# Nanobody substitutions against a turtle phospholipase A2

The binder covers a mostly helical surface of phospholipase A2 from Testudines, along with part of its C-terminal tail. The patch combines a tryptophan, alanines and cysteines with polar and positively charged side chains.

Target sequence: MKSLFAVTLLIACTLSEAQGSLLEFRKMINQATSKSALLSYYGYGCYCASDGRGEPKDATDWCCHAHHCCYKRLKSSGCSGSRQRYSYTYKDGNILCALGGWCEEQVCDCDKNTALCLERNLKTFNNRYVRYRDRKCTGFTPRC

Starting nanobody (VHH): EVQLVESGGGLVQAGGSLRLSCVASGITLGNGFNAWYRQPPGNERDWVATINDGTGGYADSVKGRFTVSRDNAKNTLYLQMNSLEPEDTATYYCWDFNNNIWGQGTLVTVSS

Folding the sequences together gives this model.
């Protein structure tokens, strides 16, 4: 178990350098939802990968759209969400972002609010949308 | 200090309409991500609608009947609820993504 997670984490770290510092976010999702971020959420619906298109499939997919918009907003303010590392603690269902630089705190807040959004919508999590194909993502693409 | 306050709930007959309001203070809603959730008696909170930069998304159970909107001049989020059904009976809460805060809720009761 720990060896498998270590290998998975190492692979995720190398991919993360291209997509940003997702290590903390993946751990946060695992803690908040008790689901594997990589197996359950990566590629879920139309927005739980990097860029997306079409109408979000459900509440979970809207959480991912909100996350994309949050990072986009921070990029406009000079923060690279994908490259920003941060510290947080998880205690009794709460996520507490550590005090730090402005970008560090803002990126942590994006991730925190998304992880809690995903957790809040576990009741409607739909296995049909796991690893959803981009070609099925049609309809109106919401702007940020 | 920072608050969301819902209003507009009440008793309504099936087929009727209500408009809920959520007034924000201490923060500006702007073009941000806001949502409505509802908690039916004895149940968990369920997602109802989301608005982000003027675009709304809806749970299947309310599509075509409910409309989410925001008036930035009044710093207020709205939920227009039409063709109400008894299954819509719940306490309705508004939520702000950026600050991760909730209102206290407003009760909607739909009688047959």
């Amino acid at each position: 178990m720990k060896s498998l997670f270590a290998v998975t984490l190492l692979i995720a770290c190398t991919l993360s350098e291209a997509q940003g510092s997702l290590l903390e976010f993946r751990k946060m999702i695992n803690q908040a939802t008790s689901k594997s971020a990589l197996l359950s959420y990566y590629g879920y619906g139309c927005y739980c990968a990097s860029d997306g298109r079409g109408e979000p499939k459900d509440a979970t997919d809207w959480c991912c759209h909100a996350h994309h918009c949050c990072y986009k907003r921070l990029k406009s303010s000079g923060c690279s969400g994908s490259r920003q590392r941060y510290s947080y603690t998880y205690k009794d269902g709460n996520i507490l972002c550590a005090l730090g630089g402005w970008c560090e705190e803002q990126v942590c807040d994006c991730d925190k609010n998304t992880a809690l959004c995903l957790e809040r919508n576990l009741k409607t999590f739909n296995n049909r949308y796991v690893r959803y194909r981009d070609r099925k993502c049609t309809g109106f693409t919401p702007r940020c | 200090e920072v608050q969301l306050v819902e209003s507009g709930g009440g008793l309504v007959q099936a087929g009727g309409s209500l408009r809920l309001s959520c007034v924000a203070s201490g923060i500006t809603l702007g073009n941000g991500f806001n949502a409505w959730y509802r908690q039916p008696p004895g149940n968990e909170r369920d997602w109802v609608a989301t608005i982000n930069d003027g675009t709304g998304g809806y749970a299947d159970s309310v599509k075509g009947r409910f409309t989410v909107s925001r008036d930035n001049a009044k710093n207020t989020l709205y939920l227009q609820m039409n063709s109400l059904e008894p299954e819509d009976t719940a306490t309705y809460y508004c939520w702000d993504f950026n600050n991760n805060i909730w209102g206290q809720g407003t009760l909607v009761t739909v009688s047959s």

Numbering runs sequentially along each chain and follows no antibody scheme. All structures and binding outcomes here are computed, and none has been measured.

At the start, binder F33, W47 and T50 gather around target W62. Binder F97 lies against target A66, C70, N113 and T114, while binder Y37, W95 and W102 meet target R120. Each mutant makes one substitution in the incumbent, the best binder so far, which is initially the starting nanobody.

## G57S

Problem: Determine whether G57S retains, exceeds or falls short of the incumbent's predicted binding.

Solution: It is predicted to fall far short. Binder G57, in CDR2, only grazes target W62, and the serine mutant cannot be placed reliably on the target. The site may need glycine's small size or backbone freedom.

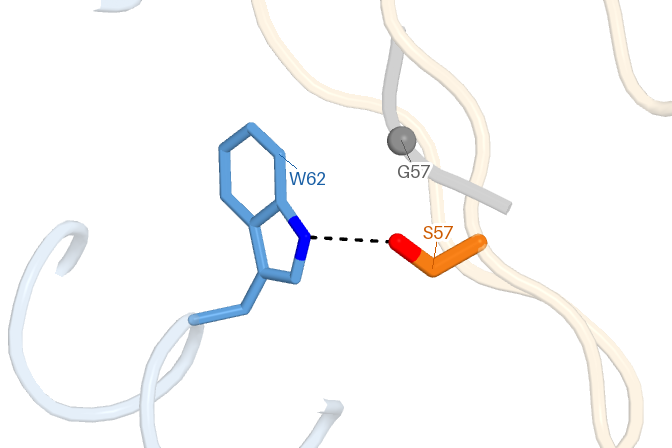
G57S beside target W62, with the old side chain in gray, the new one in orange and target residues in blue. Only one of the repeated predictions is pictured each time, with dashes for its possible hydrogen bonds; some don't hold up in repeat predictions, and the text doesn't count them.

## G57V

Problem: Does G57V make the nanobody bind better?

Solution: No, modelled binding is far worse. Valine brushes target P56 and D58 instead of W62. Binder N100 gains a hydrogen bond to target R120, but binder D53 and F97 lose target C144 and C70, respectively. With polar and nonpolar replacements both failing, position 57 probably has little room for a side chain.

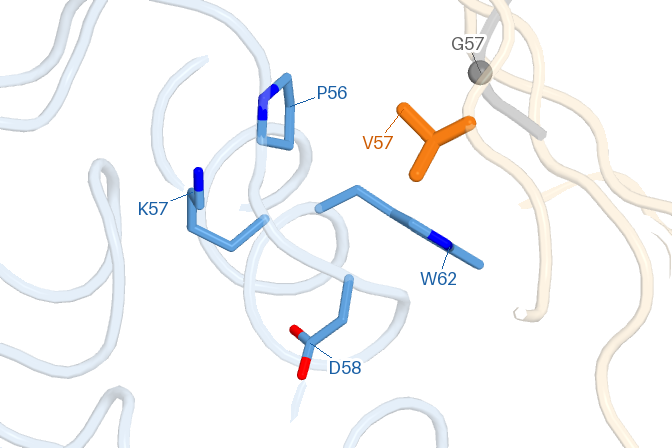
G57V with target P56, K57, D58 and W62.

## N100Q

Problem: The claim is that N100Q binds better than the incumbent. Agree or disagree?

Solution: Disagree; it is predicted to bind far worse. Binder N100, in CDR3, rests against target N113, whereas the mutant yields no dependable complex. Glutamine keeps the amide but adds a carbon, suggesting that reach matters here.

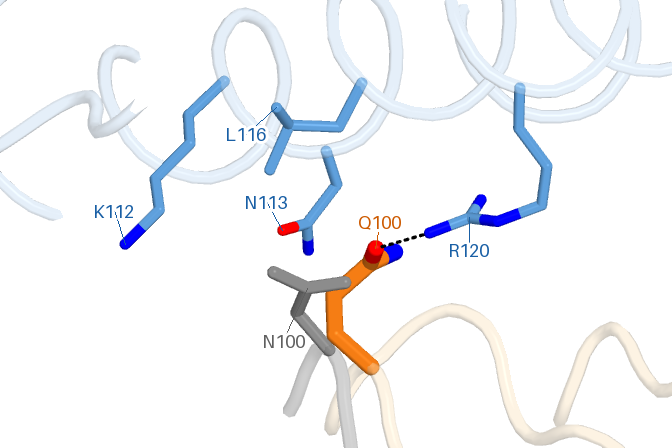
N100Q with target K112, N113, L116 and R120.

## N99L

Problem: Does N99L cost us anything in binding?

Solution: No, it gains predicted binding and becomes the incumbent. This CDR3 residue only skims target N113, whether asparagine or leucine, so the contacts do not explain the gain.

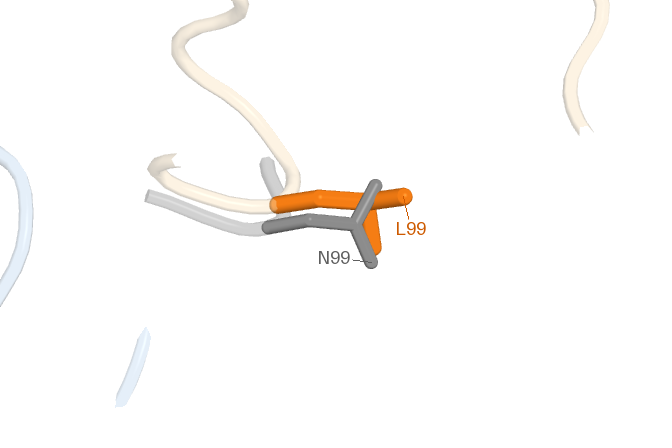
N99L, with no target residue near enough to draw.

## D53V

Problem: Should D53V be considered a gain-of-binding mutant?

Solution: No, the computed effect is about neutral, and D53 stays. Both side chains at this CDR2 position lie against target R143 and C144. The negative charge therefore seems dispensable, despite the nearby arginine.

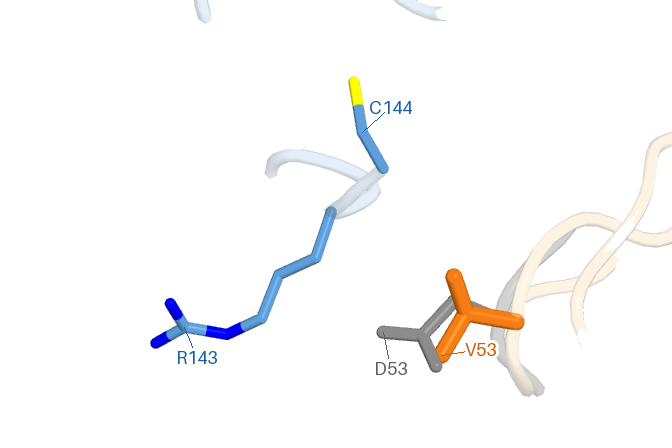
D53V with target R143 and C144.

## F97G

Problem: Determine whether F97G matches, beats or trails the incumbent.

Solution: It trails far behind in predicted binding. Binder F97, in CDR3, covers target A66, C70 and N113 and makes a backbone hydrogen bond to N113. With glycine, no reliable binding arrangement emerges. Removing the ring probably empties a hydrophobic contact and loosens the loop.

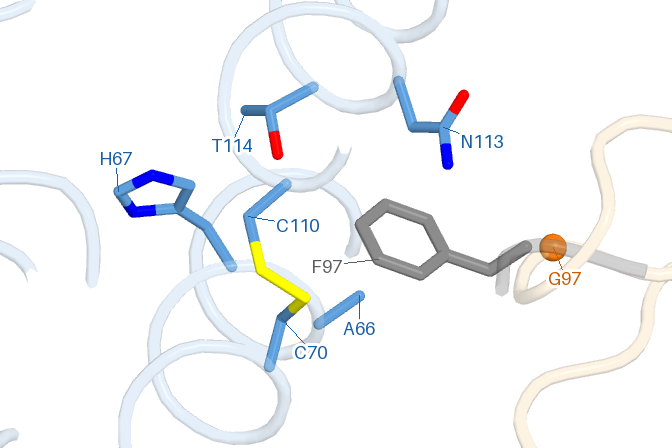
F97G with target A66, H67, C70, C110, N113 and T114.

## N98D

Problem: A quick question: does N98D improve binding?

Solution: No, predicted binding stays about the same, and the incumbent stands. This CDR3 residue trades a hydrogen bond with target R73 for a salt bridge and keeps its backbone bond to target N113. The cost of stripping water from the charges may offset their attraction.

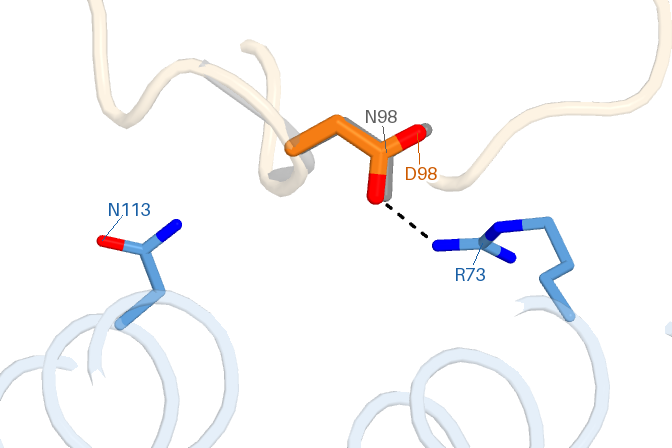
N98D with target R73 and N113.

## T50A

Problem: Agree or disagree: the T50A mutant is a better binder than the incumbent.

Solution: Disagree; computed binding is far weaker. Alanine at this CDR2 position still contacts target W62. Binder N52 gains packing against target H65, while binder W95 loses target C117. Threonine's extra bulk may help seat the wider interface.

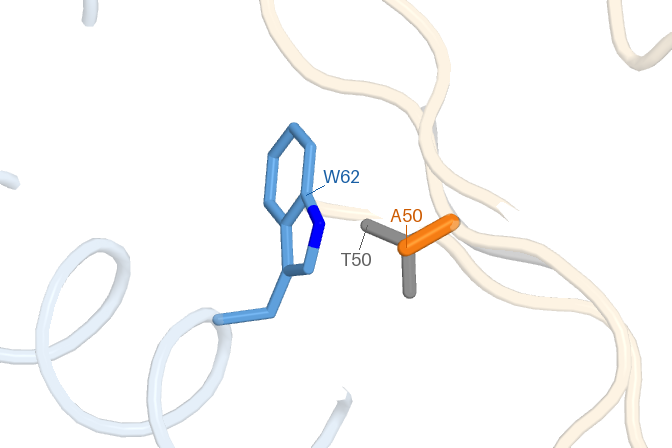
T50A with target W62.

## L99I

Problem: Does L99I cost any binding?

Solution: Yes, the predicted loss is large. Leucine's glancing contact with target N113 disappears. Binder F33 gains target H65 and C69, and binder F97 gains target T114, but binder N52 loses its hydrogen bond to target H65, and binder D53 and W95 lose target C144 and C117. Isoleucine branches closer to the backbone, which may reshape CDR3.

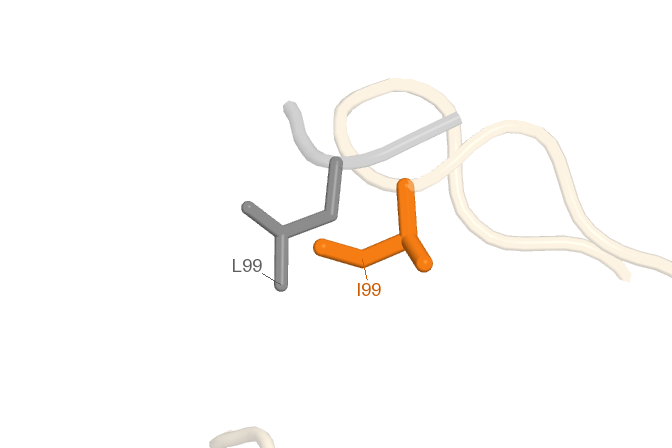
L99I, with no target residue close enough to show.

## N52D

Problem: Does N52D count as a gain-of-binding substitution?

Solution: No, modelled binding drops sharply. Binder N52, in CDR2, hydrogen-bonds to target H65 and the backbone of target R143, and the mutant finds no convincing placement. Aspartate has a similar shape but lacks the amide's hydrogen-bond donor, a plausible cause.

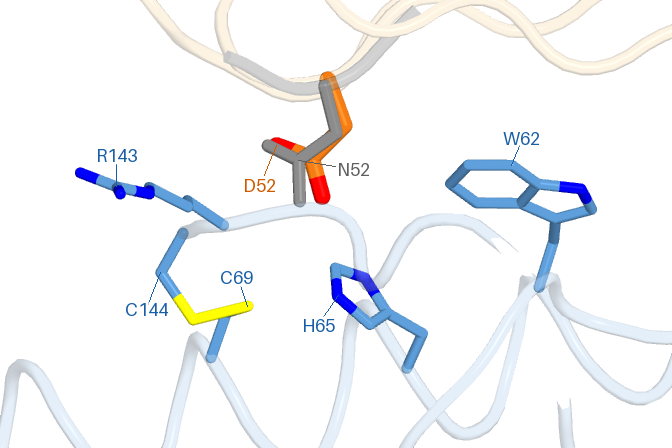
N52D with target W62, H65, C69, R143 and C144.

## G56S

Problem: Determine whether G56S retains, exceeds or falls short of the incumbent's binding.

Solution: It falls short in the prediction. Glycine and serine both make only marginal contact with target W62, but the mutant's D53 loses target C144. A side chain here may disturb the CDR2 turn.

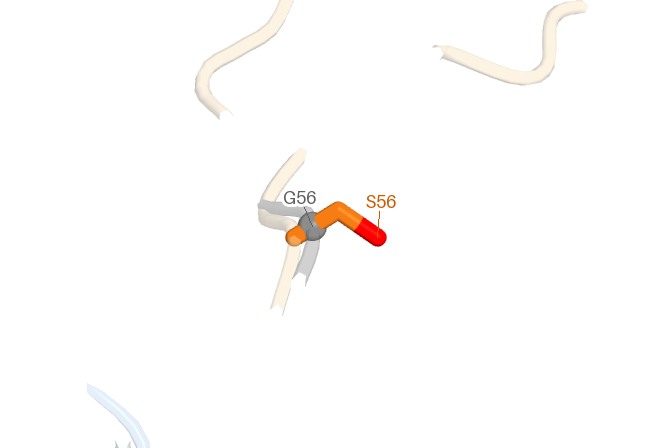
G56S, with no target residue within drawing range.

## G56W

Problem: Does G56W make the nanobody bind more tightly?

Solution: No, it is expected to bind far worse. Despite its size, tryptophan hardly reaches target W62. Binder T55 gains contact with that residue, but binder N52 loses its bond to target H65 and binder D53 leaves target C144. Both replacements at position 56 suggest that the turn favors glycine.

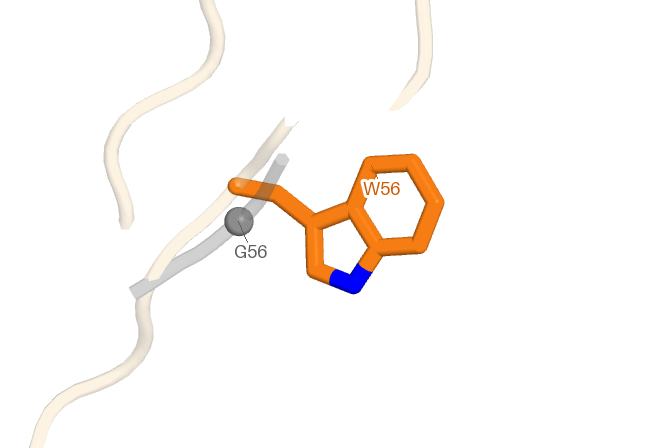
G56W, with no target residue near enough to draw.

## N100S

Problem: The claim is that N100S outperforms the incumbent. Agree or disagree?

Solution: Disagree; predicted binding is far worse. Serine replaces packing against target N113 with a hydrogen bond. Binder F33 gains target H65 and C69, while binder N52 loses its bond to H65, and binder D53 and W95 lose target C144 and C117. The new bond apparently cannot replace asparagine's fit.

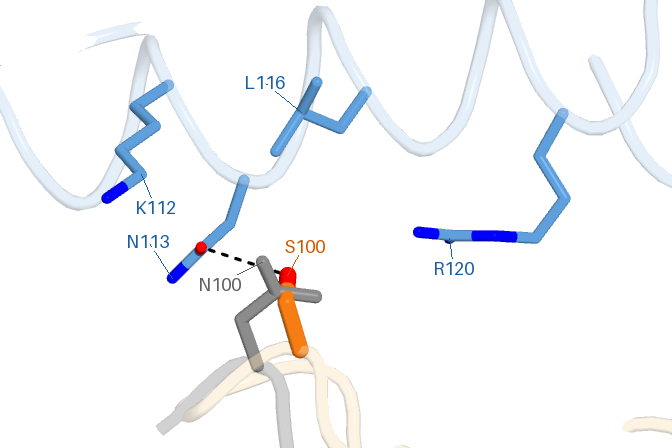
N100S with target K112, N113, L116 and R120.

## N52F

Problem: Does N52F carry a cost in binding?

Solution: Yes, much of the computed binding is lost. The ring touches target W62, H65, A66, C69 and C144 but cannot make asparagine's hydrogen bonds. Binder F33 and F97 gain target C117, and F97 trades target C70 for T114. Binder D53 leaves target R143, and binder N98 loses its bond to target R73. Together with N52D, this suggests that position 52 needs a compact hydrogen-bond donor.

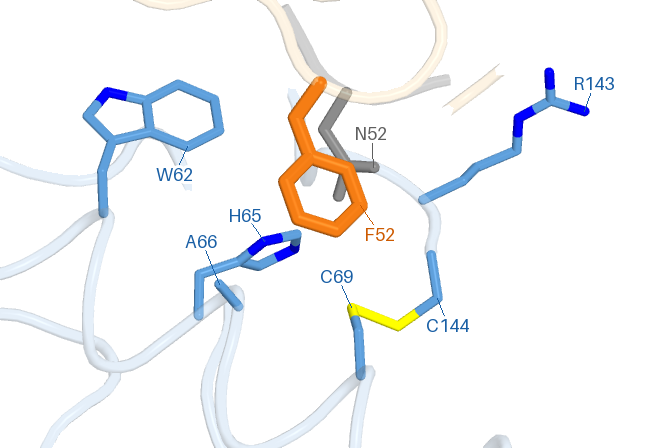
N52F with target W62, H65, A66, C69, R143 and C144.

## N100I

Problem: Should N100I be considered a gain-of-binding mutant?

Solution: No, predicted binding falls steeply. Packing against target N113 gives way to faint contacts with target K112, N113 and L116. Binder F33 and F97 gain contacts, but binder N52 loses its bond to target H65, and binder D53 leaves target R143 and C144. Longer, shorter and hydrophobic replacements all fare badly, pointing to a specific fit for asparagine.

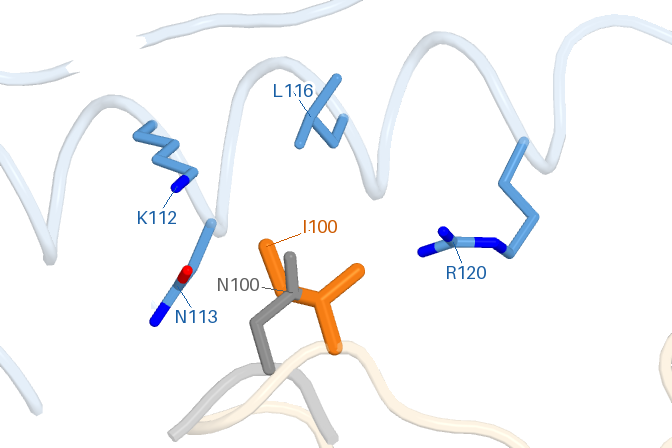
N100I with target K112, N113, L116 and R120.

## N98Y

Problem: Determine whether N98Y retains, exceeds or falls short of the incumbent's binding.

Solution: It exceeds it in the prediction, and Y98 joins L99 in the new incumbent. Tyrosine gives up the hydrogen bond to target R73, lies against target C70 and R73, and keeps the backbone bond to target N113. Since aspartate is neutral in effect here, broad ring contact seems more useful than charge pairing.

Binder F33 and F97 also gain target H65 and T114, respectively. Binder N52 loses its bond to target H65 and binder D53 loses target C144, so those losses alone are unlikely to explain the earlier setbacks.

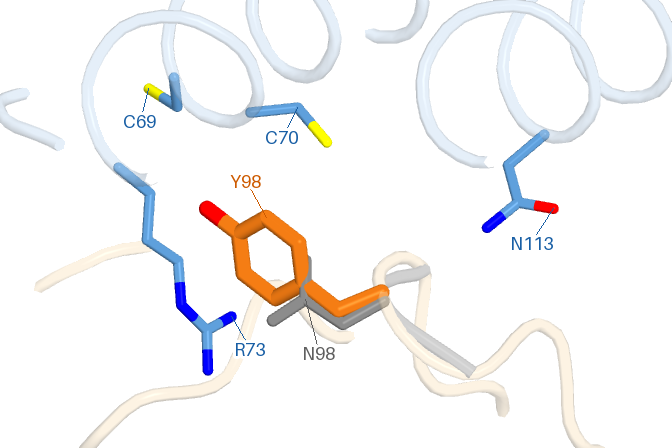
N98Y with target C69, C70, R73 and N113.

## F33K

Problem: A quick question: does F33K strengthen binding?

Solution: No, modelled binding is far worse. Binder F33, in CDR1, nestles against target W62, H65 and A66, and the lysine mutant gives no trustworthy complex. A flexible, charged chain probably suits this largely nonpolar spot poorly.

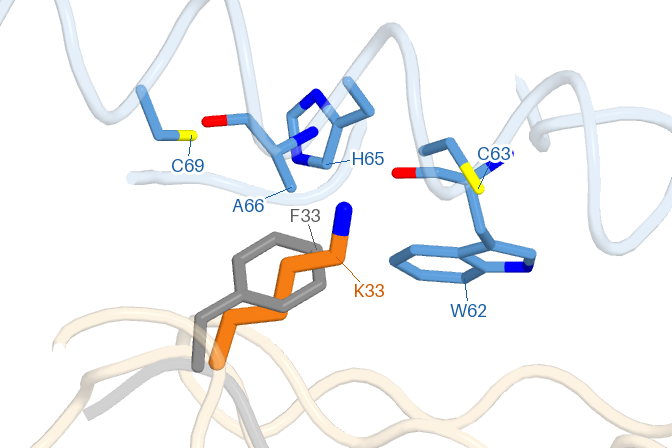
F33K laid onto the earlier design's pose, with target W62, C63, H65, A66 and C69.

## L99V

Problem: Agree or disagree: L99V binds better than the incumbent.

Solution: Disagree; it is predicted to bind worse, so L99 stays. In this incumbent neither residue holds a consistent target contact, leaving no direct explanation. Valine, like isoleucine, branches next to the backbone and may alter the loop's shape.

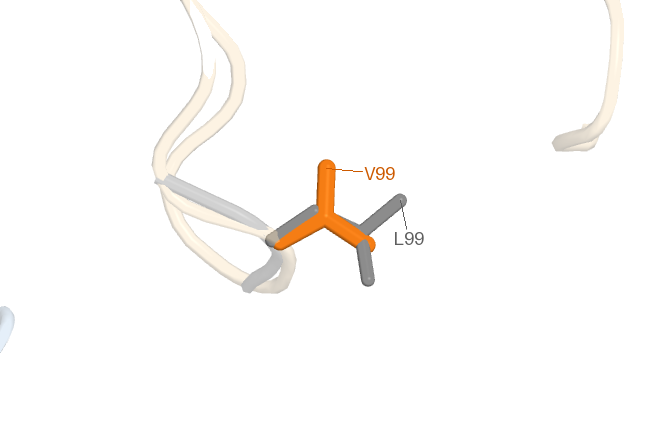
L99V, with no target residue close enough to show.

## The resulting design

The best design carries N98Y and N99L. It is predicted to bind better than the start, and its interface is modelled with confidence.

Final sequence: EVQLVESGGGLVQAGGSLRLSCVASGITLGNGFNAWYRQPPGNERDWVATINDGTGGYADSVKGRFTVSRDNAKNTLYLQMNSLEPEDTATYYCWDFYLNIWGQGTLVTVSS

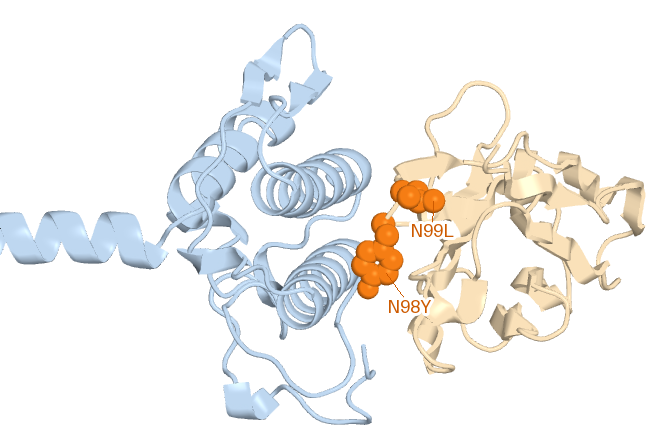
The whole final complex, with the target in pale blue, the binder in pale orange and the substituted Y98 and L99 side chains as orange spheres.

## What this target wants from a binder

The predictions favor aromatic side chains against the target's helices: binder F33 at target W62, H65 and A66, binder F97 at target A66, C70, N113 and T114, and binder Y98 at target C70 and R73. They also favor binder T50 beside target W62, binder N52 bonded to the backbone of target R143, and binder N100 against target N113. Leucine is preferred at binder position 99, apparently for an indirect reason, while position 53 accepts aspartate or valine.

The modelled framework contributes contacts that no substitution tests. Binder W47 meets target W62, binder D46 forms a salt bridge with target K123, and binder Y37 and W102 join CDR3's W95 around target R120.

The predictions disfavor replacing binder G56 or G57, removing the ring at 33 or 97, shrinking T50, exchanging the asparagine at 52 or 100, and branching next to the backbone at 99.